# Fitting a minibinder to an oxidoreductase domain

A lone tryptophan sits in a loop at one end of the site we are studying, on a bacterial pyruvate/ketoisovalerate oxidoreductase catalytic domain-containing protein. From there the site runs across helices that mix nonpolar and charged side chains. A 76-residue minibinder lays its third helix along this surface.

The target sequence is: MRYKLSSSKNAENEGEADIVAALERHEALRGMNAALKNGGALIYYNTVWQPLEVRLKGAEEVSESVISGQCQKRNIREIRVFKPDLEDVRMQNTVLLAKMDKHRLVPEVKTQHYCQAMADLLSGAALEKNLALFEAERL

The starting binder sequence is: EDELYRFFEANPEGVPVTEADIRAYLARRGITSGPSPETVRQARQDVELIHLLAGILLNMLEEQRRKREEEERRRQ

The two are predicted to dock like this:
Amino acid sequence: MRYKLSSSKNAENEGEADIVAALERHEALRGMNAALKNGGALIYYNTVWQPLEVRLKGAEEVSESVISGQCQKRNIREIRVFKPDLEDVRMQNTVLLAKMDKHRLVPEVKTQHYCQAMADLLSGAALEKNLALFEAERL
Amino acid sequence: EDELYRFFEANPEGVPVTEADIRAYLARRGITSGPSPETVRQARQDVELIHLLAGILLNMLEEQRRKREEEERRRQ
Repeated sequence: MRYKLSSSKNAENEGEADIVAALERHEALRGMNAALKNGGALIYYNTVWQPLEVRLKGAEEVSESVISGQCQKRNIREIRVFKPDLEDVRMQNTVLLAKMDKHRLVPEVKTQHYCQAMADLLSGAALEKNLALFEAERL
Repeated sequence: EDELYRFFEANPEGVPVTEADIRAYLARRGITSGPSPETVRQARQDVELIHLLAGILLNMLEEQRRKREEEERRRQ
């Protein structure tokens, strides 16, 4: 398997992960800095989850350009993900997974693995909607 | 098991794979007795990947649930 998992117990091997996937820009920058190796891949959903924290710091939100600048400096493959008009914010997770499959970011992980993982956690209409979304977005 | 790339900081590793998990996986694929050692090894790899993805998705769902609950409390 070519990608690596980072453990908090293995701090001396920080930055050994092959791939960082994040649900929003602050998580993307944090994960890239804490875990992602130079030359790896960053995939993230292009949104902001922590508007209150941005206000408390009196600071700007993490911008796309900050992320892109670090990716360029570290030779990291940057993949931005965004789909407008989702019915449910939770479906952002499914779009992110679909793009991981589309780009074969983890070559050992096949479409059936993604689908079974969703089937293990979801049921009924939620499962049906997310499987349909996944199939549409991985193409 | 390889290290999981993470954006969920609470659980950087996947769910451990048990012998029962492998048997359930094989049964879903129609293999209920006498699997070769190679078949078992491949099934273990598949289950490991499924468990890693399920852990990632679960962490995503829990993070979104916490954010939604936090927003509801602020509105009250």

At the outset, binder D46, L49, I50 and L53 gather around target H113. Farther along, binder L57 meets target M118 and L121, binder M60 lies against target L23 and N93, and binder Q64 and K67 reach the target's tryptophan, W49.

Every structure here is computed, and every outcome comes from comparing predicted interfaces rather than from measurement. Each candidate is made from the working design, the best so far, and judged against it.

## 1. M60Y

Does the M60Y candidate retain less affinity than the working design? Yes, it is predicted to retain far less. Binder M60 rests against target L23 and N93, but with tyrosine there the binder cannot be placed reliably at all. A rigid ring may be too bulky for a space that suits slender, flexible methionine. We keep M60.

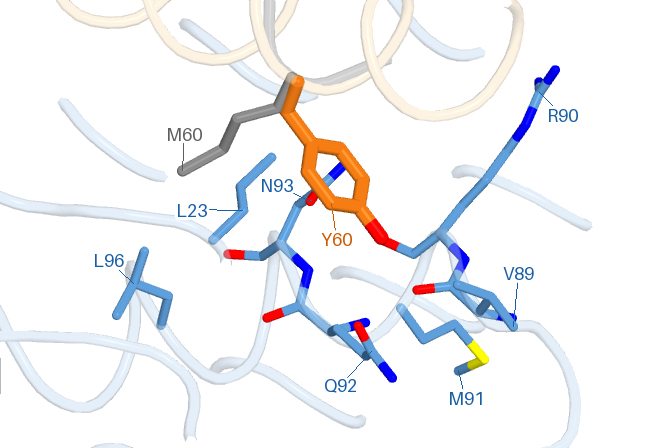
M60Y laid onto the earlier pose near target L23, N93 and L96, with the old side chain gray, the new one orange and target residues blue. Each close-up shows one of several predicted models, with close polar atoms joined by dashes; a bond that most other predictions lack is treated as absent in the text.

## 2. Y5R, L52F and M60Q

Will Y5R, L52F and M60Q let the binder engage the target more strongly? No, far less strongly, the prediction says. Beforehand, binder Y5 in the first helix has no consistent partner, and binder L52 only grazes target Y3. Afterward there is no trustworthy pose to inspect. Putting a polar amide where binder M60 meets target L23 is a plausible cause, but the three changes cannot be separated. None is kept.

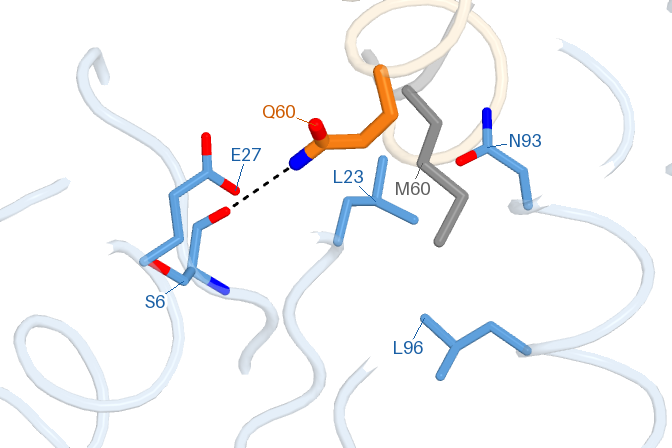
M60Q with target L23, E27, N93 and L96.

## 3. F7L, L57I and K67R

What verdict would you give F7L, L57I and K67R? Favourable: predicted binding goes up. Binder position 7 stays out of the interface. Binder I57 keeps the leucine's contact with target L121 and trades target M118 for L97 and A117. Binder R67 leans on target W49 as lysine did, and adds a salt bridge to target E27.

The pose also adjusts, bringing binder L58 onto target L121. Both the new packing and the charge pairing could help, though neither can claim the credit alone. All three changes enter the working design.

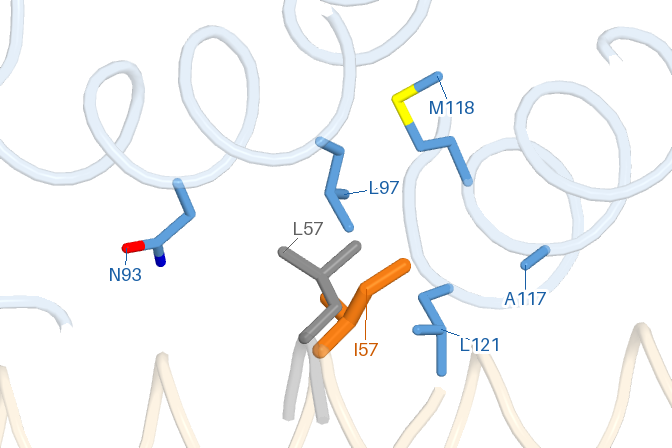
L57I with target L97, A117, M118 and L121.

## 4. L53I

Would you call L53I a gain, a loss or neutral for binding? It is a predicted gain. Isoleucine keeps the leucine's contacts with target V109, Y114 and A117 while releasing H113. Binder I57 picks up target M118 and binder Q64 reaches target L23, although binder R74 loses target P51 and its salt bridge to target E53. Branching closer to the backbone may suit this largely nonpolar patch. We carry I53 forward.

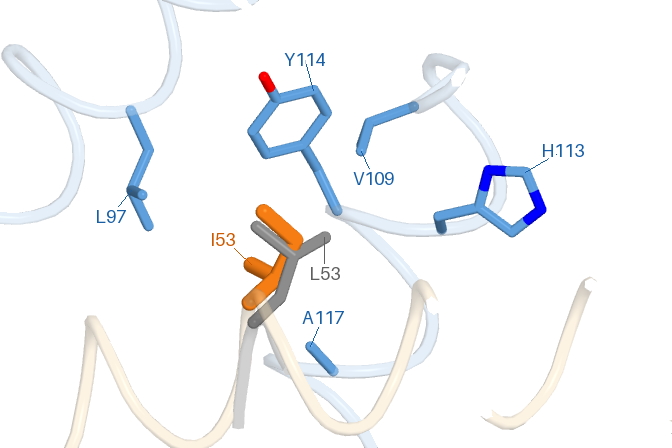
L53I with target V109, H113, Y114 and A117.

## 5. A54K

Would the binder bind better or worse after A54K? Better, as modelled. Alanine scarcely reaches target A117 and L121. Lysine lies against both and forms a salt bridge with target D120, while binder I57 lets go of target M118. The likely lesson is that lysine can do two jobs, covering nonpolar surface with its stem and pairing with an acid at its tip. K54 joins the working design.

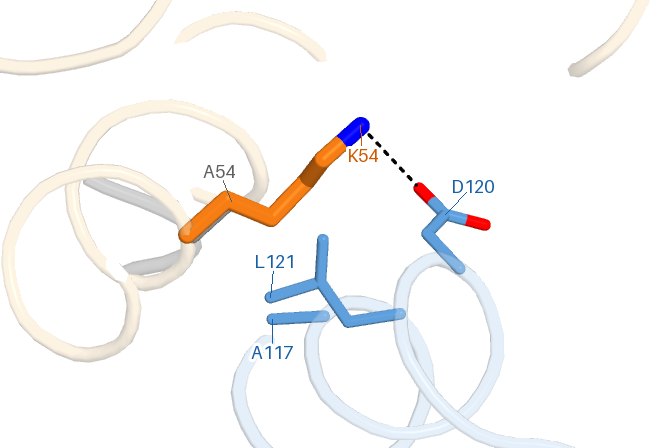
A54K with target A117, D120 and L121.

## 6. M60T

Can you tell whether the M60T candidate binds less or more avidly? Less avidly, by prediction. Binder M60 now spans target L23, N93 and L97. Threonine keeps L23 and hydrogen-bonds to N93, but falls short of L97. As the binder moves, its Q64 exchanges a hydrogen bond to target N93 for one to Q92 and leaves target R90. The new polar contacts apparently do not repay the lost packing, so M60 stays.

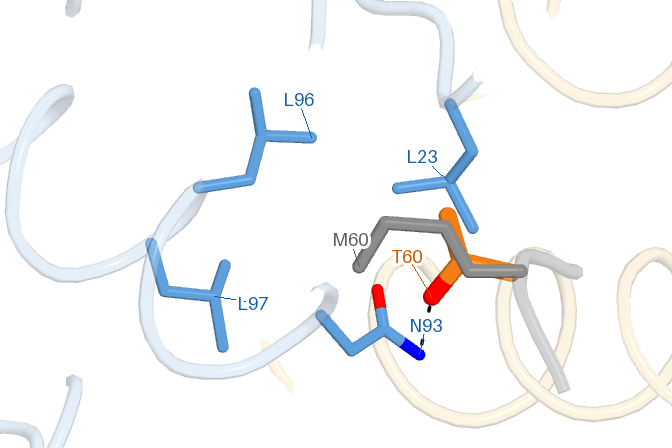
M60T with target L23, N93, L96 and L97.

## 7. I50Q

Does the I50Q candidate hold less affinity than the working design? Yes, it is expected to hold less. Binder I50 touches target H113, Q116 and A117, whereas glutamine misses A117. The pose drifts, and packing is lost between binder R28 and target Q116, binder D46 and target H113, and binder K54 and target A117. A branched nonpolar residue here seems to help seat its neighbours. We keep I50.

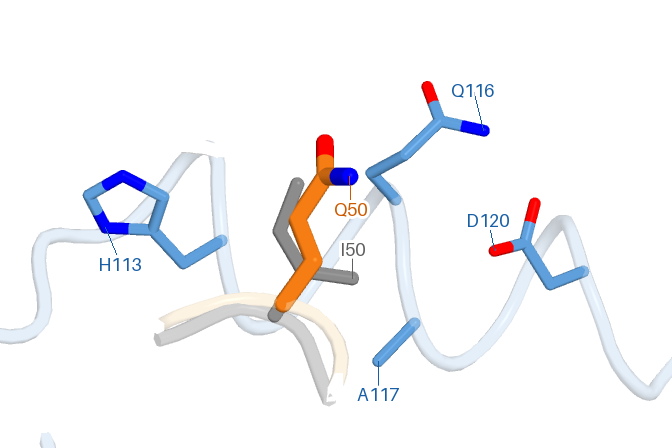
I50Q with target H113, Q116, A117 and D120.

## 8. D46A, I53L and R74A

Will D46A, I53L and R74A make the binder engage more strongly? No, its computed grip is far weaker. Alanine cannot make binder D46's hydrogen bond to target H113. Binder L53 regains H113, and binder A74 meets target L52 where arginine sat beside the like-charged target R55. In the altered pose, binder M60 loses target L97.

Undoing the change from candidate 4 probably contributes, and the missing hydrogen bond may too, but their shares are unknown. The working design stands.

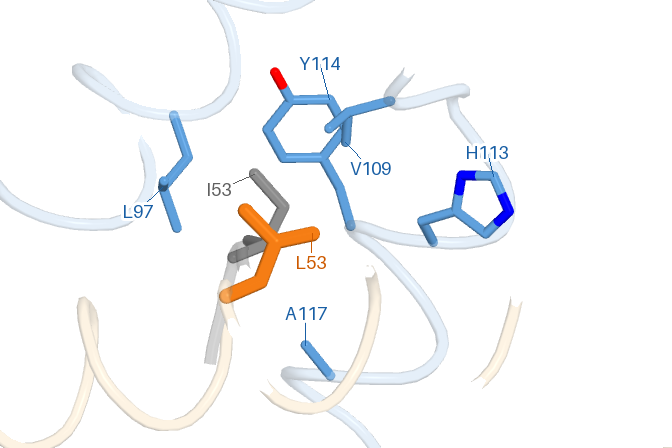
I53L with target L97, V109, H113, Y114 and A117.

## 9. E63Y

What is your verdict on E63Y? Neutral: predicted binding is about flat. Binder E63 touches target W49 and lies near another acid, target E27. Tyrosine removes that like-charge pairing, rests on target L23 and hydrogen-bonds to target E24. However, the binder resettles, its Q64 leaving target W49 and its R67 losing the salt bridge to target E27. Gains and losses may cancel, and E63 remains.

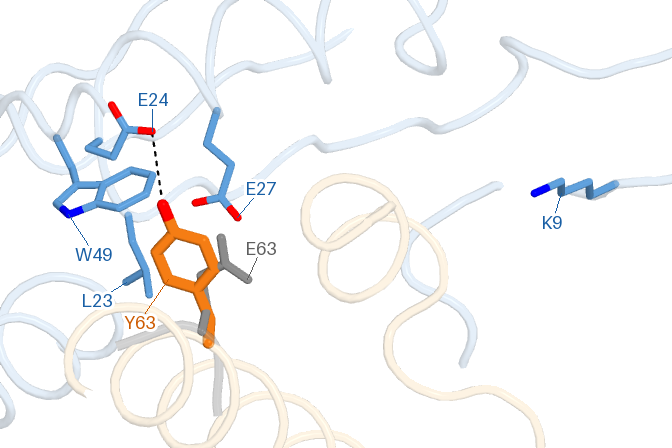
E63Y with target L23, E24, E27 and W49.

## 10. E9T, D46Y and E63M

Do E9T, D46Y and E63M add up to a gain, a loss or neither? A large loss in predicted binding. Binder position 9 has no regular partner either way. Binder Y46 lies against target Q112 and H113 without the aspartate's hydrogen bond, and binder M63 meets target L23 in place of W49. The salt bridge from binder R67 to target E27 also goes. Losing polar links at both ends of the site could explain the drop, though no change is isolated. We keep none.

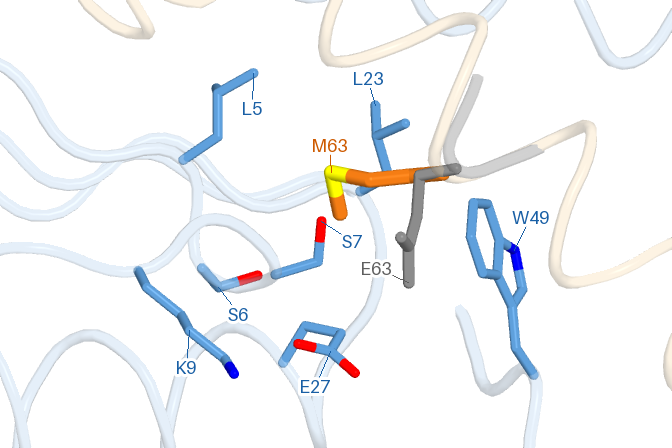
E63M with target L23, E27 and W49.

## 11. L58K

Would binding be better or worse after L58K? Worse, according to the prediction. Both side chains touch target L121, but the pose moves and binder D46 no longer nestles against target H113. The contacts explain little here. Perhaps leucine simply makes the better neighbour for another leucine, since this lysine, unlike binder K54, finds no acid to pair with. L58 stays.

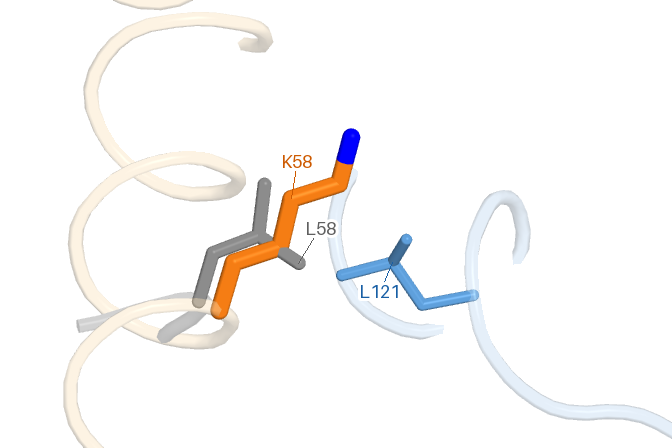
L58K with target L121.

## 12. D46N

Would you say the D46N candidate binds less or more avidly? About equally avidly, as modelled. Asparagine preserves both the packing and the hydrogen bond with target H113. A shift also brings binder N59 to target L5 and binder E63 to target S7, without evident benefit. This suggests that size and hydrogen bonding matter more than charge at position 46. The working design retains D46.

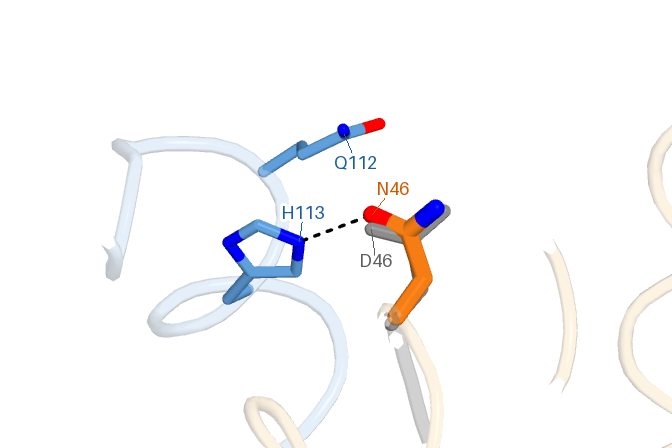
D46N with target Q112 and H113.

## 13. E63F

Does the E63F candidate retain less affinity? No, it is predicted to retain about the same. Phenylalanine gives up the glutamate's contact with target W49 and spreads over target L23, E24 and E27. As with tyrosine, binder Q64 loses target W49. Once again, replacing an apparently awkward charge with a ring brings no net benefit, so we keep E63.

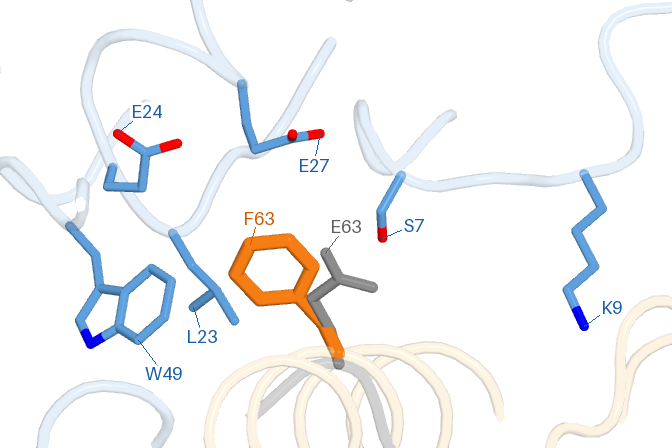
E63F with target L23, E24, E27 and W49.

## 14. D46K, I50Q and K54E

Will D46K, I50Q and K54E help the binder engage more strongly? No, it is expected to engage far less strongly. The binder adopts a different pose, with its position 46 moving from target H113 over to L23 and W49. Binder positions 50 and 54, formerly against target A117 and its neighbours, make no lasting contact. In the old pose, binder E54 would face the like-charged target D120. Together the changes probably unseat this end of the helix, and all are dropped.

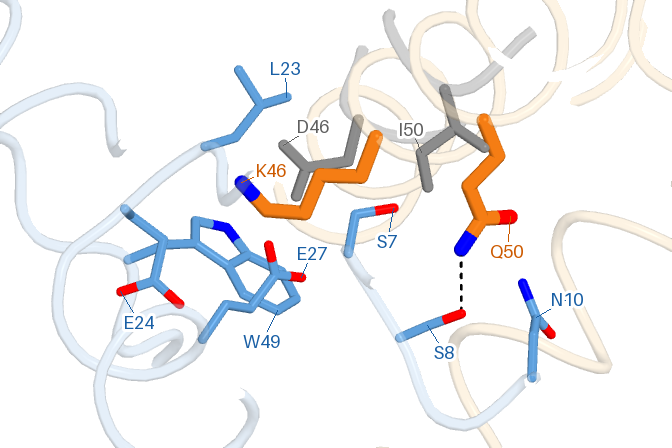
I50Q and D46K, with the old binder laid onto the new pose, near target L23, E24, E27 and W49.

## 15. D46T, Q64K and R67N

What verdict fits D46T, Q64K and R67N? Unfavourable: computed binding falls sharply. Binder T46 loses the hydrogen bond to target H113 and hardly reaches it. Binder K64 keeps the glutamine's hydrogen bond to the target V89 backbone, but loses the one to target N93 and the packing against target L23, W49 and R90. Binder N67 only brushes W49 and lacks the salt bridge to target E27. Any of these losses could matter, and the working design is unchanged.

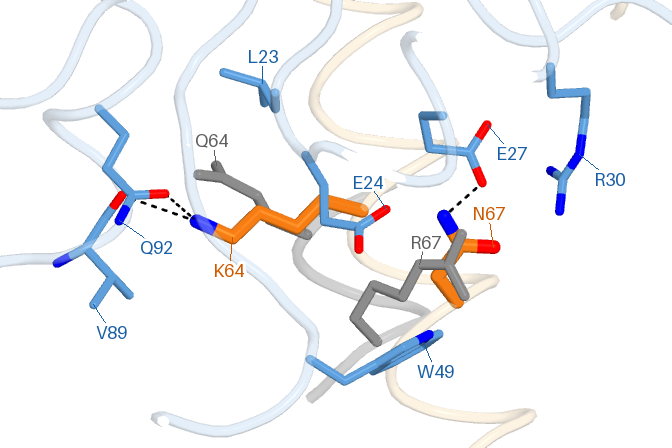
Q64K and R67N with target L23, E27, W49 and V89.

## 16. K54Y, N59Y and R74S

Is the candidate with K54Y, N59Y and R74S a gain, a loss or neutral? It is a large predicted loss. Binder Y54 still covers target A117, D120 and L121 but cannot form the salt bridge. Binder position 59 goes from grazing target S7 to resting on target M1, binder position 74 leaves target R55, and binder Q64 slips off target W49. The missing charge pair is a reasonable suspect given candidate 5, though it is not tested alone here. Nothing is carried forward.

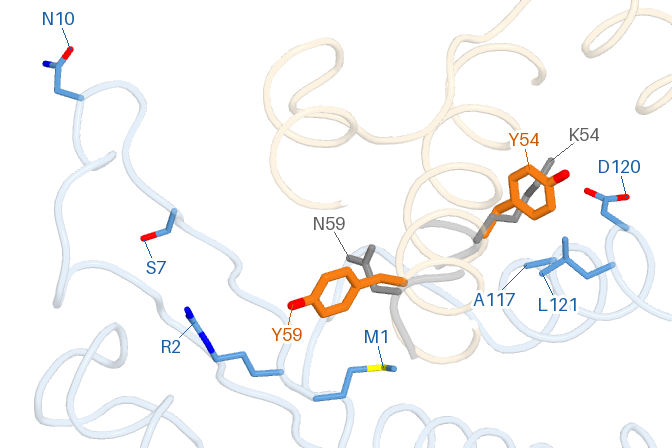
K54Y and N59Y with target M1, S7, A117, D120 and L121.

## 17. I57F

Would the binder bind better or worse after I57F? Neither, as predicted binding is similar. Phenylalanine keeps the isoleucine's contacts with target L97 and L121, gives up A117, and reaches target N93 and L122. Binder I53 also gains target L97. This patch seems to accept a larger nonpolar group without rewarding it, so I57 stays.

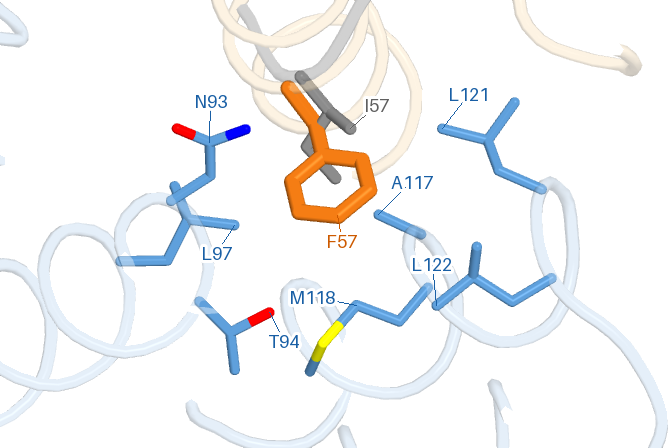
I57F with target N93, L97, A117, L121 and L122.

## 18. F8E

Do you expect the F8E candidate to bind less or more avidly? About equally avidly, the prediction says. Binder position 8 lies in the first helix, and neither side chain holds a stable contact with the target. The pose moves somewhat, but even this sharp switch in chemistry seems to matter little outside the interface. We keep F8.

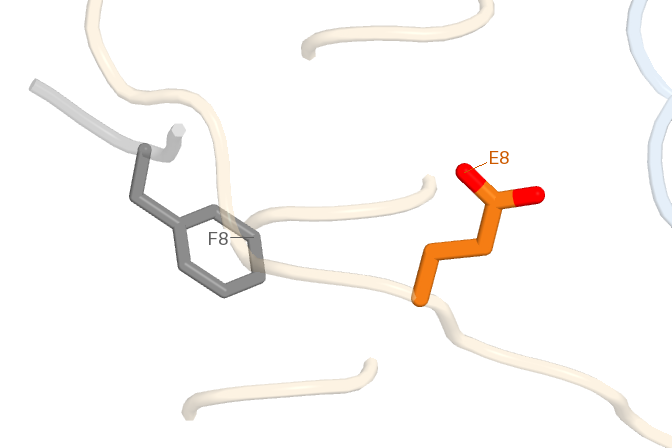
F8E, with the old binder laid onto the new pose and no target residue near enough to draw.

## 19. M60I

Does the M60I candidate retain less affinity than the working design? Yes, its predicted affinity is lower. Isoleucine touches target L23 and N93 but misses L97, which methionine reaches, and binder L61 comes away from target R90. Being nonpolar is apparently not enough. Taken with the other replacements here, this points to a need for methionine's length and flexibility too, and M60 stays.

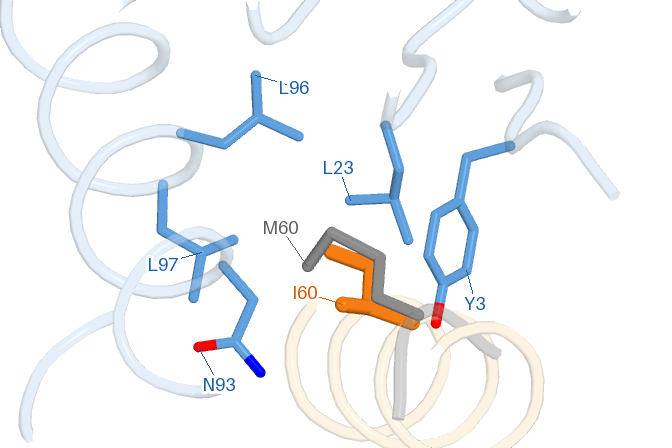
M60I with target L23, N93, L96 and L97.

## What this target wants from a binder

The best design overall is candidate 5, which carries F7L, L53I, A54K, L57I and K67R and is predicted to bind far better than the start.

Its sequence is: EDELYRLFEANPEGVPVTEADIRAYLARRGITSGPSPETVRQARQDVELIHLIKGIILNMLEEQRRRREEEERRRQ

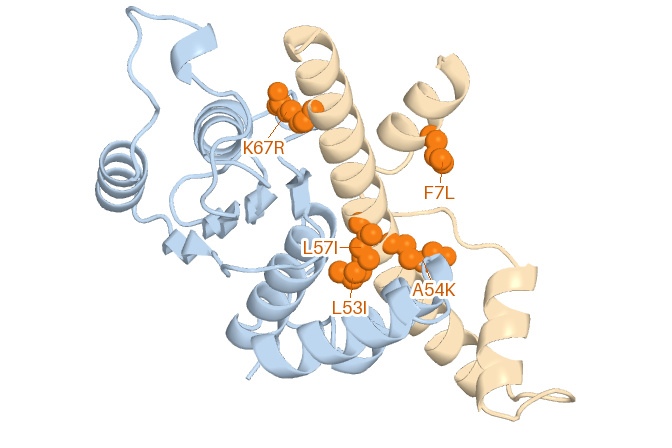
The whole final complex, with the target pale blue, the binder pale orange and the side chains that differ from the start as orange spheres.

The predictions favour a helix with a nonpolar face, formed here by binder L49, I50, I53, I57, L58, M60 and L61. They prefer isoleucine to glutamine at 50 and to leucine at 53, both beside target A117. Position 57 accepts isoleucine or phenylalanine against target L97 and L121. At 60, methionine outperforms every replacement tried, reaching from target L23 to L97.

Around that face, the favoured design matches polar side chains to specific partners. Aspartate or asparagine at binder 46 hydrogen-bonds to target H113, and lysine at 54 pairs with target D120. Binder Q64 bonds to target N93 and the V89 backbone, while binder R67 meets target E27 and W49, although the evidence for these two comes only from combined changes.

Binder positions 8 and 63 tolerate the single changes tried, with no predicted gain. The predictions argue against a ring or a short branched residue at 60, against glutamine at 50 or lysine at 58, and against combinations that strip away the polar links to target H113, D120, N93 or E27.